# Designing a minibinder for the L-fucose operon activator

The target is the L-fucose operon activator from Enterobacterales. Its binding site is mostly helical, with nonpolar side chains set among charged ones and polar loops nearby.

Target sequence: MMKNERMRQILALLEEQEAGSVADLAKQFQVSKETLRRDLRQLQAQGKLLRQHGKATLIQRDVTEAATAFSDRSKSHTQRKRELVEQALAWLSPGMTLALDASSTCWHLAKRLPNSEMTVVTNSFRICYEVEKKTRITLICCGGWLDRKSASYRHDLPLALLKDLDLDLFIFSCDGIDNEGNIWDSGGHNAPLKQLMLKRAAQSLLLIDKSKMGRKSVVTLGHIDAVTTVIKG

Starting binder, 72 residues: GDEELFEMMDELMEHYDEVVKALAAADPSEMTPRQLELWIEMGRLVAAEDDIPSEDEYEDRFASLLLEFMNA

This is the structural model for those sequences.
């Protein structure tokens, strides 16, 4: 069997069965395992398959899909957050007490806060790290048990500190807003704290990516009618 | 330590759009087998971004894959 014909037939077979062991393929094509490994190395070098743990798996479709995904998404993630943050900055006033949730969007906002007299309240380790650099800002960390995976603090009980604070503005994000106006979020320790901040703040600002409209998640935080303004990016 | 890891992930995510553009331009034939596996996995994650409701989960998964890719 011609080398080029054998290599085409290897790819055709793998397209039908998605994967094959080196031993089975060598038997089927009646070549030594060494000859088959050489063919598979050449096909892998061409980006057509991957060899792992004694088997070969086609990846040509995976390569095409990955390249397409990167190209389609190349303009949007950080730009969308920057646009949301820019609009949110217009809501800040000197001397206010600002509550920020532990979202990545609020983390980007924290990086751009002016170094001016204001109070920032958050349970986010990342936001605390950013705000610590801004020495004119009074930082209140809603501490407790640090969850290293989310880089945020969890609480078993409402913080007494929040009872004594006049929260002027709460800025947060969510996992989705469904068609009935319910605000959905992930479960876990952040949801009760966000619910409390939403209830206690004089004003609230929800920052959301347009792709999350019409979506549900694990728990609800409330209804959009309870939010002062929703900013969509 | 953990602080250095957060700073590296933070810096990578600040340049997310530029990184995705570079991944789109990358030549798969120049990657090691491990790099190619990670590159494909990142592509699957990027394609599924809208299906991952938690922004933090998405970014942590992407940054982790990217750091491993850069070290492979």
């Amino acid at each position: 069997m011609m080398k080029n014909e054998r290599m085409r037939q290897i790819l055709a077979l793998l397209e039908e069965q998605e994967a094959g062991s080196v031993a089975d393929l060598a038997k089927q094509f009646q070549v030594s395992k060494e000859t088959l490994r050489r063919d598979l190395r050449q096909l892998q070098a061409q980006g057509k398959l991957l060899r792992q743990h004694g088997k070969a798996t086609l990846i040509q479709r995976d390569v095409t899909e990955a390249a397409t995904a990167f190209s389609d998404r190349s303009k949007s993630h950080t730009q969308r957050k920057r646009e949301l943050v820019e609009q949110a900055l217009a809501w800040l006033s000197p001397g206010m007490t600002l509550a920020l949730d532990a979202s990545s969007t609020c983390w980007h906002l924290a990086k751009r806060l002016p170094n001016s007299e204001m109070t920032v309240v958050t349970n986010s380790f990342r936001i605390c790290y950013e705000v610590e650099k801004k020495t004119r800002i009074t930082l209140i960390c809603c501490g407790g048990w640090l969850d290293r995976k989310s880089a945020s603090y969890r609480h078993d009980l409402p913080l007494a500190l929040l009872k004594d604070l006049d929260l002027d503005l709460f800025i947060f994000s969510c996992d989705g807003i469904d068609n009935e106006g319910n605000i959905w979020d992930s479960g876990g320790h952040n949801a009760p704290l966000k619910q409390l901040m939403l209830k206690r703040a004089a004003q609230s600002l929800l920052l959301i990516d347009k792709s999350k409209m019409g979506r549900k998640s694990v728990v609800t935080l409330g209804h959009i009618d309870a939010v002062t303004t929703v900013i969509k990016g | 330590g953990d602080e250095e890891l957060f700073e590296m992930m933070d810096e990578l995510m600040e340049h997310y759009d530029e990184v995705v553009k570079a991944l789109a331009a990358a030549d798969p034939s120049e990657m090691t087998p491990r790099q190619l596996e990670l590159w494909i996995e990142m592509g699957r994650l990027v394609a599924a971004e809208d299906d991952i409701p938690s922004e933090d989960e998405y970014e942590d998964r992407f940054a982790s894959l990217l750091l491993e890719f850069m070290n492979a």

All structures and outcomes here are computed, not measured, with each swap judged by how the predicted interface responds. Every round alters the current lead, the best binder so far, and residues belong to the binder unless marked as the target's.

## 1. V20→L and K21→R

What happens when V20→L and K21→R enlarge two neighbors in helix 2? The ranking hardly moves, so neither is kept. L20 retains valine's contacts with target F70 and S74 and adds R73, while R21 hydrogen-bonds to target T78. However, the binder shifts and helix 1 loses some packing, which may offset these gains.

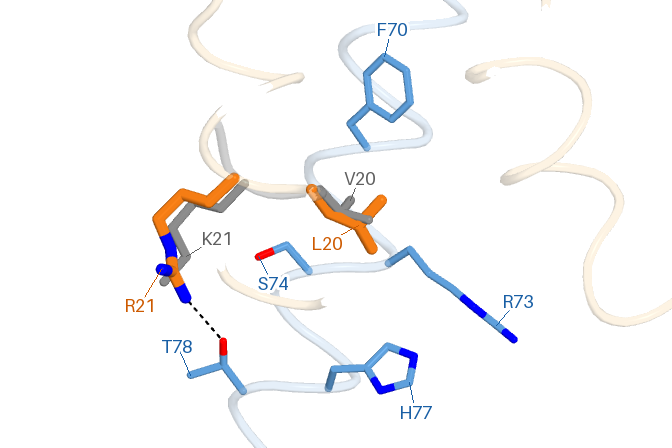
V20→L and K21→R near target F70, R73 and T78, with the old binder overlaid on the new pose, old side chains gray, new ones orange and target residues blue. In every panel, a dashed line is a polar contact in that particular model; the text goes by what most predictions agree on, which may be fewer bonds.

## 2. K21→Q and E37→Q

Do two neutral amides, K21→Q and E37→Q, make a difference? The variant scores level with the starting design, which stays. Q21 settles against target S74, which lysine only grazed. Q37 still touches target L50 but loses glutamate's hydrogen bond to Q52, suggesting that bond is dispensable.

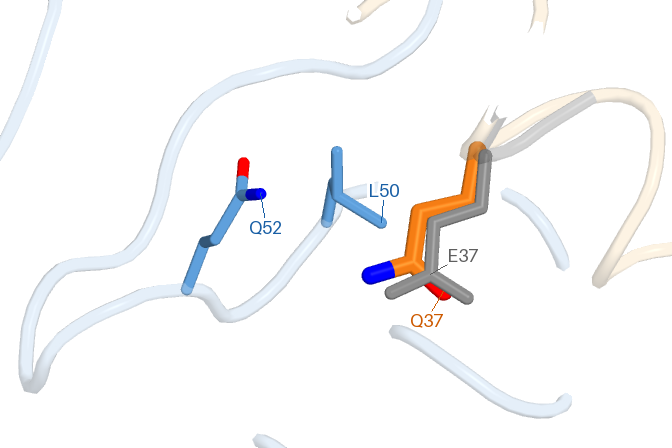
E37→Q beside target L50 and Q52.

## 3. S29→P, L36→K, R44→M and D50→T

How do S29→P, L36→K, R44→M and D50→T fare together? They rank far worse and are dropped. The variant cannot be placed reliably, leaving only the old contacts as clues. Loop residue S29 has no steady partner, but in helix 3, L36 rests on target I59, while R44 and D50 form salt bridges with target D62 and R73. A charge at a nonpolar contact could be costly, though no single swap can be blamed.

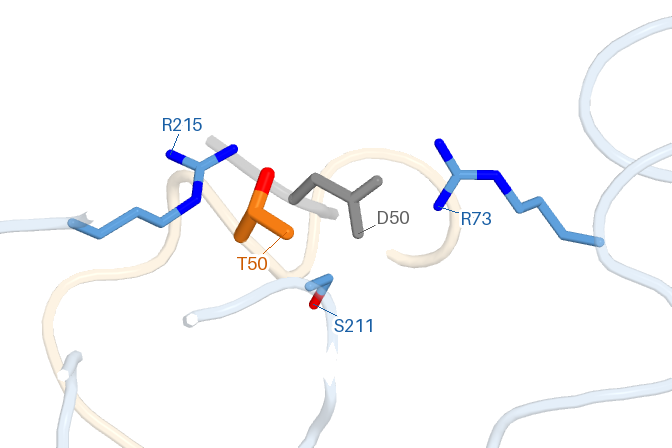
D50→T, overlaid on the earlier pose, with target R73, S211 and R215.

## 4. D10→T, Y16→E, W39→Y and D56→F

What about one swap per helix: D10→T, Y16→E, W39→Y and D56→F? This design ranks better and becomes the current lead. Position 16 trades packing against target H77 for a salt bridge with target R73, a natural partner for an acid. Y39 keeps tryptophan's contacts with target V63, A66 and F70, but not A67. T10 lets go of target W107, and position 56 exchanges contacts that include a salt bridge to target R126 for packing against S150. The gain belongs to the set.

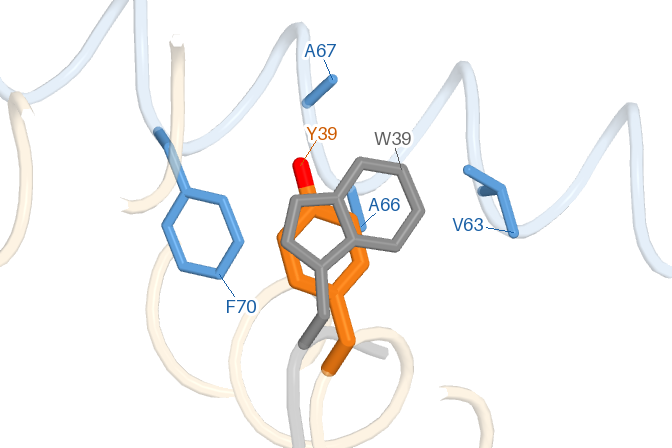
W39→Y among target V63, A66, A67 and F70.

## 5. E55→S

What does shortening a helix 4 side chain with E55→S do? The predicted effect is negative, so E55 stays. Glutamate lies against target S103 and S104 and hydrogen-bonds to the latter's backbone, whereas serine only brushes target D175 and K212. It probably lacks the reach to make that bond.

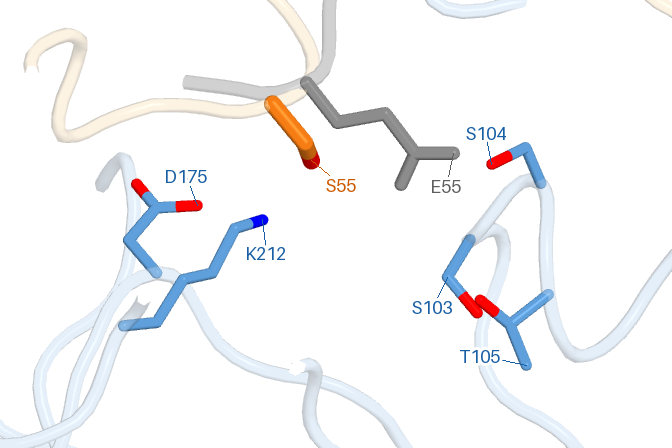
E55→S with target S103, S104, D175 and K212.

## 6. F6→D, Y39→I, V46→I and P53→H

Where do F6→D, Y39→I, V46→I and P53→H take the design? It scores far below the current lead and is discarded, with no trustworthy binding arrangement. All four original residues provide packing: F6 against target R148 and A151, Y39 and V46 around target F70, and P53 against target D175. Disturbing several fitted surfaces at once may be the trouble.

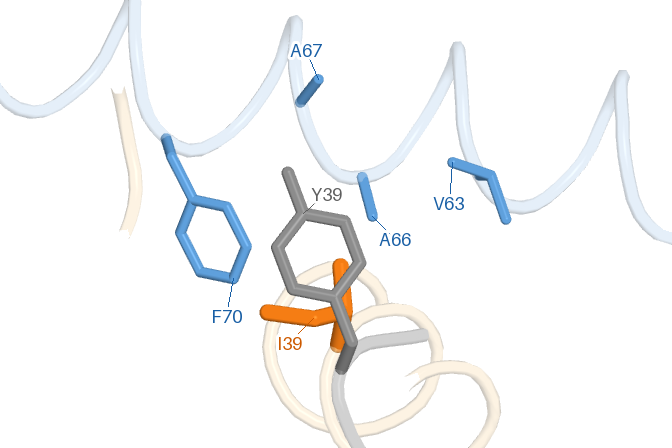
Y39→I, overlaid on the earlier pose, with target V63, A66 and F70.

## 7. F56→H

Does a more polar ring in helix 4, F56→H, matter? The predicted effect is neutral, and F56 remains. Histidine preserves the contact with target S150 and adds a hydrogen bond to the backbone of target K149. Such a bond may do little more than replace one made with water.

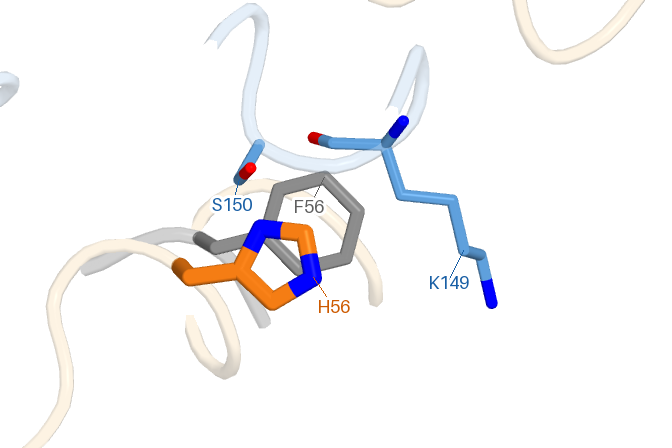
F56→H beside target K149 and S150.

## 8. E3→P and I40→V

What follows from E3→P in helix 1 and I40→V in helix 3? The pair ranks about the same and is set aside. Position 3 skims target R148 either way. V40 keeps target D62 and V63 as neighbors and trades I59 for L50, so a smaller branched side chain appears adequate.

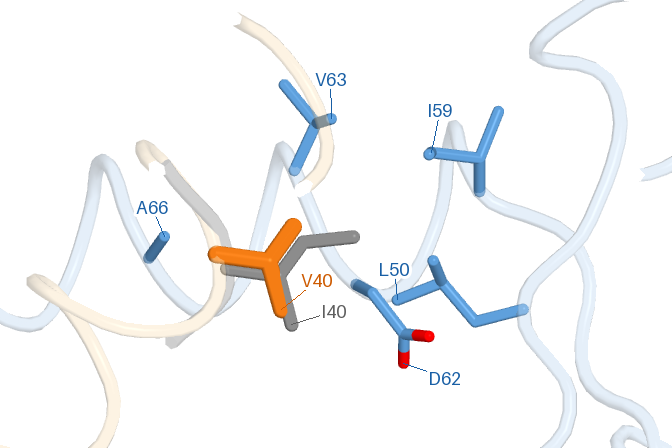
I40→V among target L50, I59, D62 and V63.

## 9. F56→D

What if F56→D restores the starting residue? The ranking holds steady, and the current lead is unchanged. Aspartate gives up the ring's packing against target S150 and scarcely reaches target R126. Since this reversal costs so little, the gain in round 4 probably rests on one or more of the other swaps.

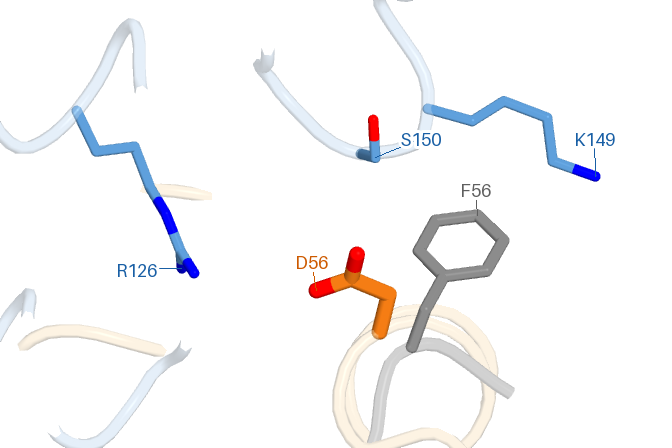
F56→D with target R126, K149 and S150.

## 10. V20→L and S54→D

How does V20→L do alongside S54→D? The pair scores above the current lead and replaces it. Leucine again adds target R73 to its contacts with F70 and S74. In the loop before helix 4, D54 hydrogen-bonds to target S186 as serine did, and a charged acceptor may suit that hydroxyl better. Round 1, where leucine brings no net gain, points toward D54, but neither swap is tested alone.

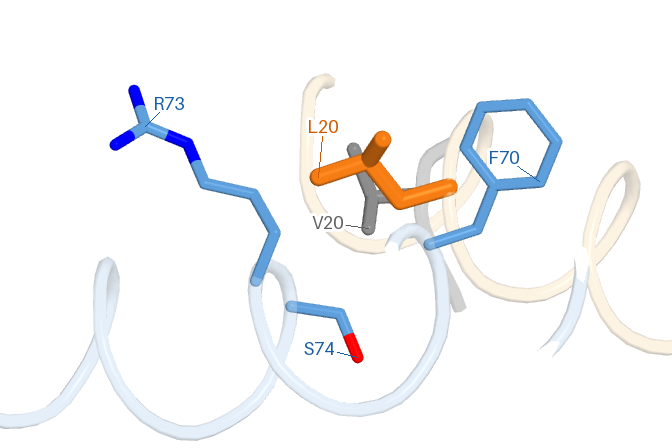
V20→L against target F70, R73 and S74.

## 11. Y39→M and D50→N

How does helix 3 respond to Y39→M and D50→N? The result is roughly a tie, and neither is adopted. Methionine leaves target V63 and A66 for A67 but still covers F70. N50 retains aspartate's hydrogen bonds to target S211 and R215. Apparently neither the ring nor the charge is essential here.

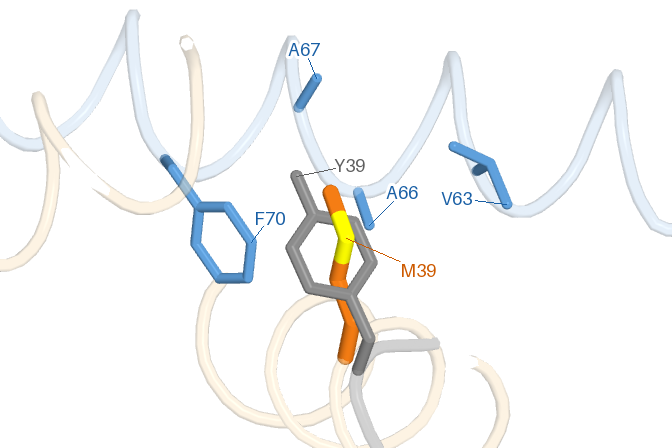
Y39→M among target V63, A66, A67 and F70.

## 12. E14→N

What comes of removing a helix 1 charge with E14→N? The design ranks much as before, so E14 stays. Asparagine keeps the contact with target W107, removes a like-charge pairing with target E130 and hydrogen-bonds to target K111. These changes look favorable, so the contacts do not explain the tie.

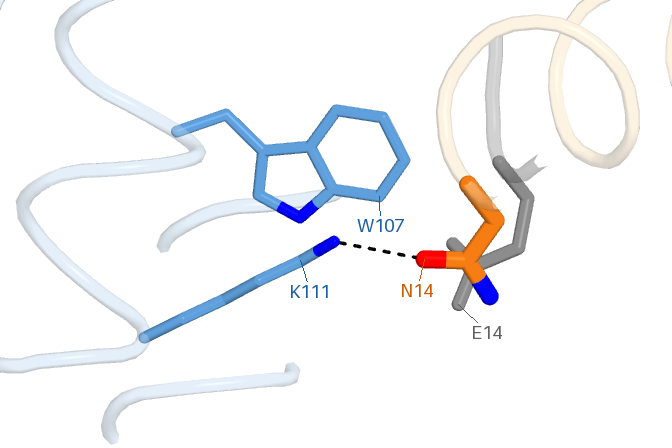
E14→N beside target W107 and K111.

## 13. F6→E and E49→Y

What if a ring becomes an acid and an acid a ring, through F6→E and E49→Y? The variant ranks worse and is dropped. E6 adds a salt bridge with target R148, while Y49 still touches target R73 but loses glutamate's salt bridge to it. Losing either that bridge or the nonpolar surface of F6 could be responsible.

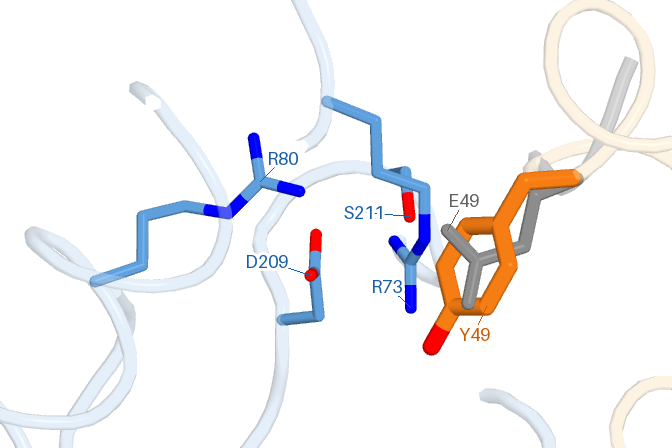
E49→Y with target R73, R80, D209 and S211.

## 14. D51→E

Does one extra methylene in helix 3, D51→E, register? Its predicted effect is negligible, and D51 is retained. Aspartate's salt bridge with target R215 fades to a glancing contact, which suggests this charge pair contributes little.

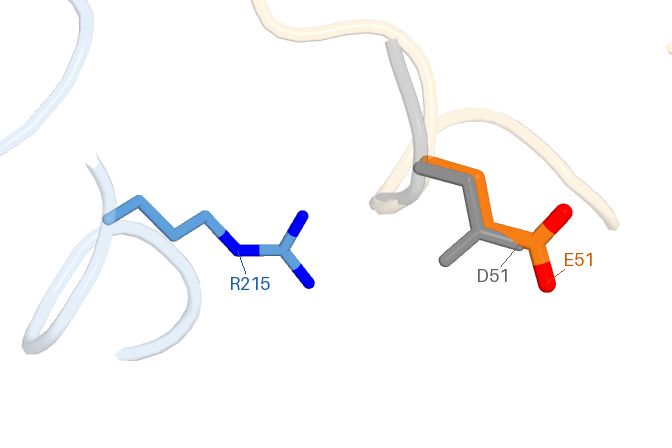
D51→E beside target R215.

## 15. D54→S and D60→E

What happens when the reversal D54→S joins D60→E in helix 4? The variant scores below the current lead, so both aspartates stay. Position 54 loses its hydrogen bond to target S186, and position 60 its salt bridge to target K149. This fits a useful role for D54, although either loss could matter.

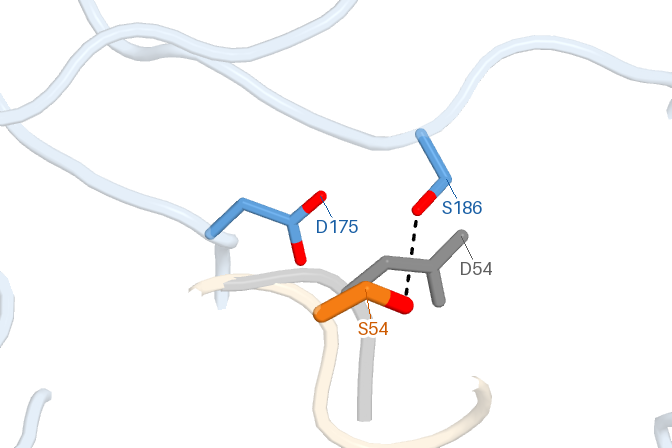
D54→S near target D175 and S186.

## 16. M13→W, E16→D, D17→L and F56→Y

How do M13→W, E16→D, D17→L and F56→Y add up? They rank on a par with the current lead, which stands. W13 extends beyond target W107 to F125, R126 and A151, and Y56 hydrogen-bonds to the backbone of target A102. Meanwhile, position 16 loses its salt bridge to target R73, and position 17 its hydrogen bond to target T78. Gains and losses may cancel.

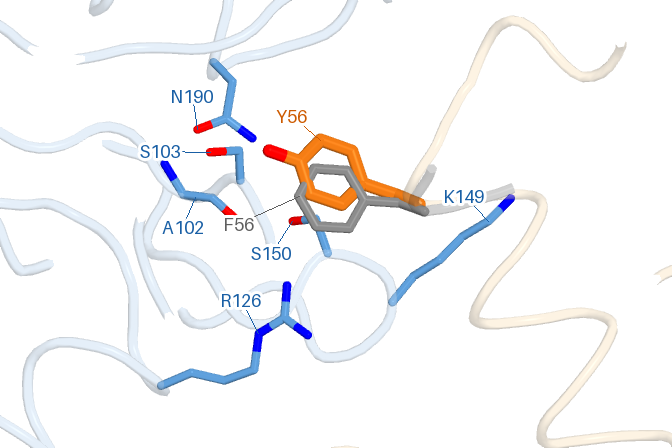
F56→Y with target A102, S103, K149 and S150.

## 17. R44→S

What is the effect of R44→S in helix 3? The ranking is essentially unchanged, and R44 remains. Serine has no steady partner in place of arginine's salt bridge with target D62. Losing that bridge alone therefore seems unlikely to explain round 3.

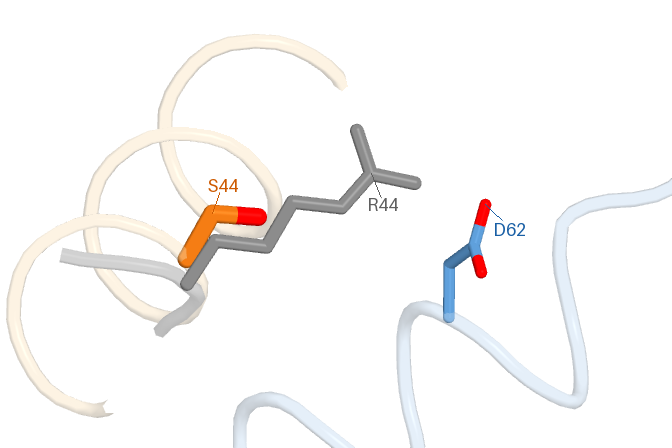
R44→S beside target D62.

## 18. E59→Y

What does a ring in helix 4, E59→Y, bring? The design ranks far better and becomes the current lead. Local contacts do not explain it: glutamate only grazes target S104 and R126, and tyrosine only grazes target K81. Elsewhere, F6 gains packing against target F125 and A151, and T10 against target W107, while D17 and E55 lose some contact. The benefit may be indirect, through the seating of helix 1.

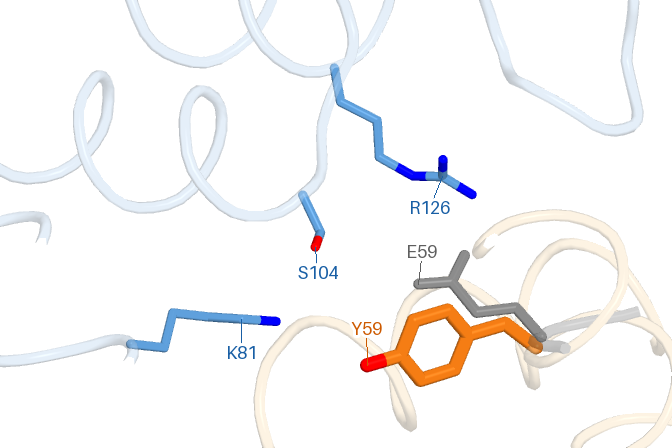
E59→Y with target K81, S104 and R126.

## What this target wants

The best design comes from round 18 and ranks far better than the start, with a confidently predicted interface. It carries D10→T, Y16→E, V20→L, W39→Y, S54→D, D56→F and E59→Y.

Final sequence: GDEELFEMMTELMEHEDEVLKALAAADPSEMTPRQLELYIEMGRLVAAEDDIPDEFEYYDRFASLLLEFMNA

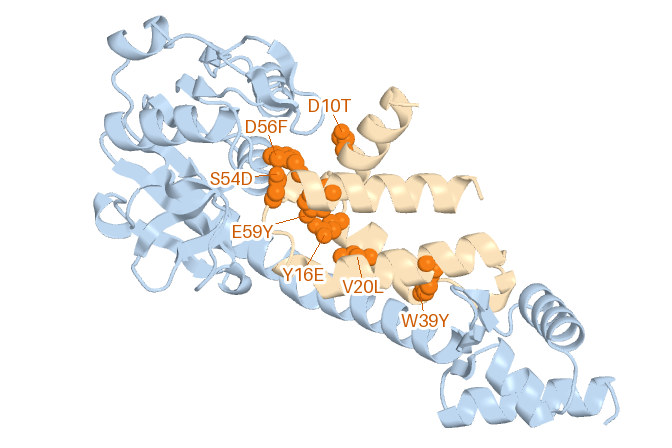
The whole final complex, with the target pale blue, the binder pale orange and side chains that differ from the start as orange spheres.

The predictions favor a nonpolar face around target F70, built from binder L20, L23, A24, Y39, M42 and V46, with L36 and I40 covering target I59. Helix 1 supplies another patch, placing F6 against target F125 and A151, and T10 and M13 against target W107.

Around this packing, they favor well-placed acids. The clearest case is binder E55, which reaches the backbone of target S104. Support for E49 facing target R73 and D54 facing target S186 comes only from paired swaps. Tyrosine is strongly preferred to glutamate at binder position 59, despite making little direct contact.

Binder positions 14, 44, 51 and 56 tolerate the single swaps tried, so an added hydrogen bond or a lost salt bridge need not change predicted binding. The predictions argue against shortening E55 to serine, and against combinations that put charges at packing positions such as 6 and 36 while disturbing other contacts.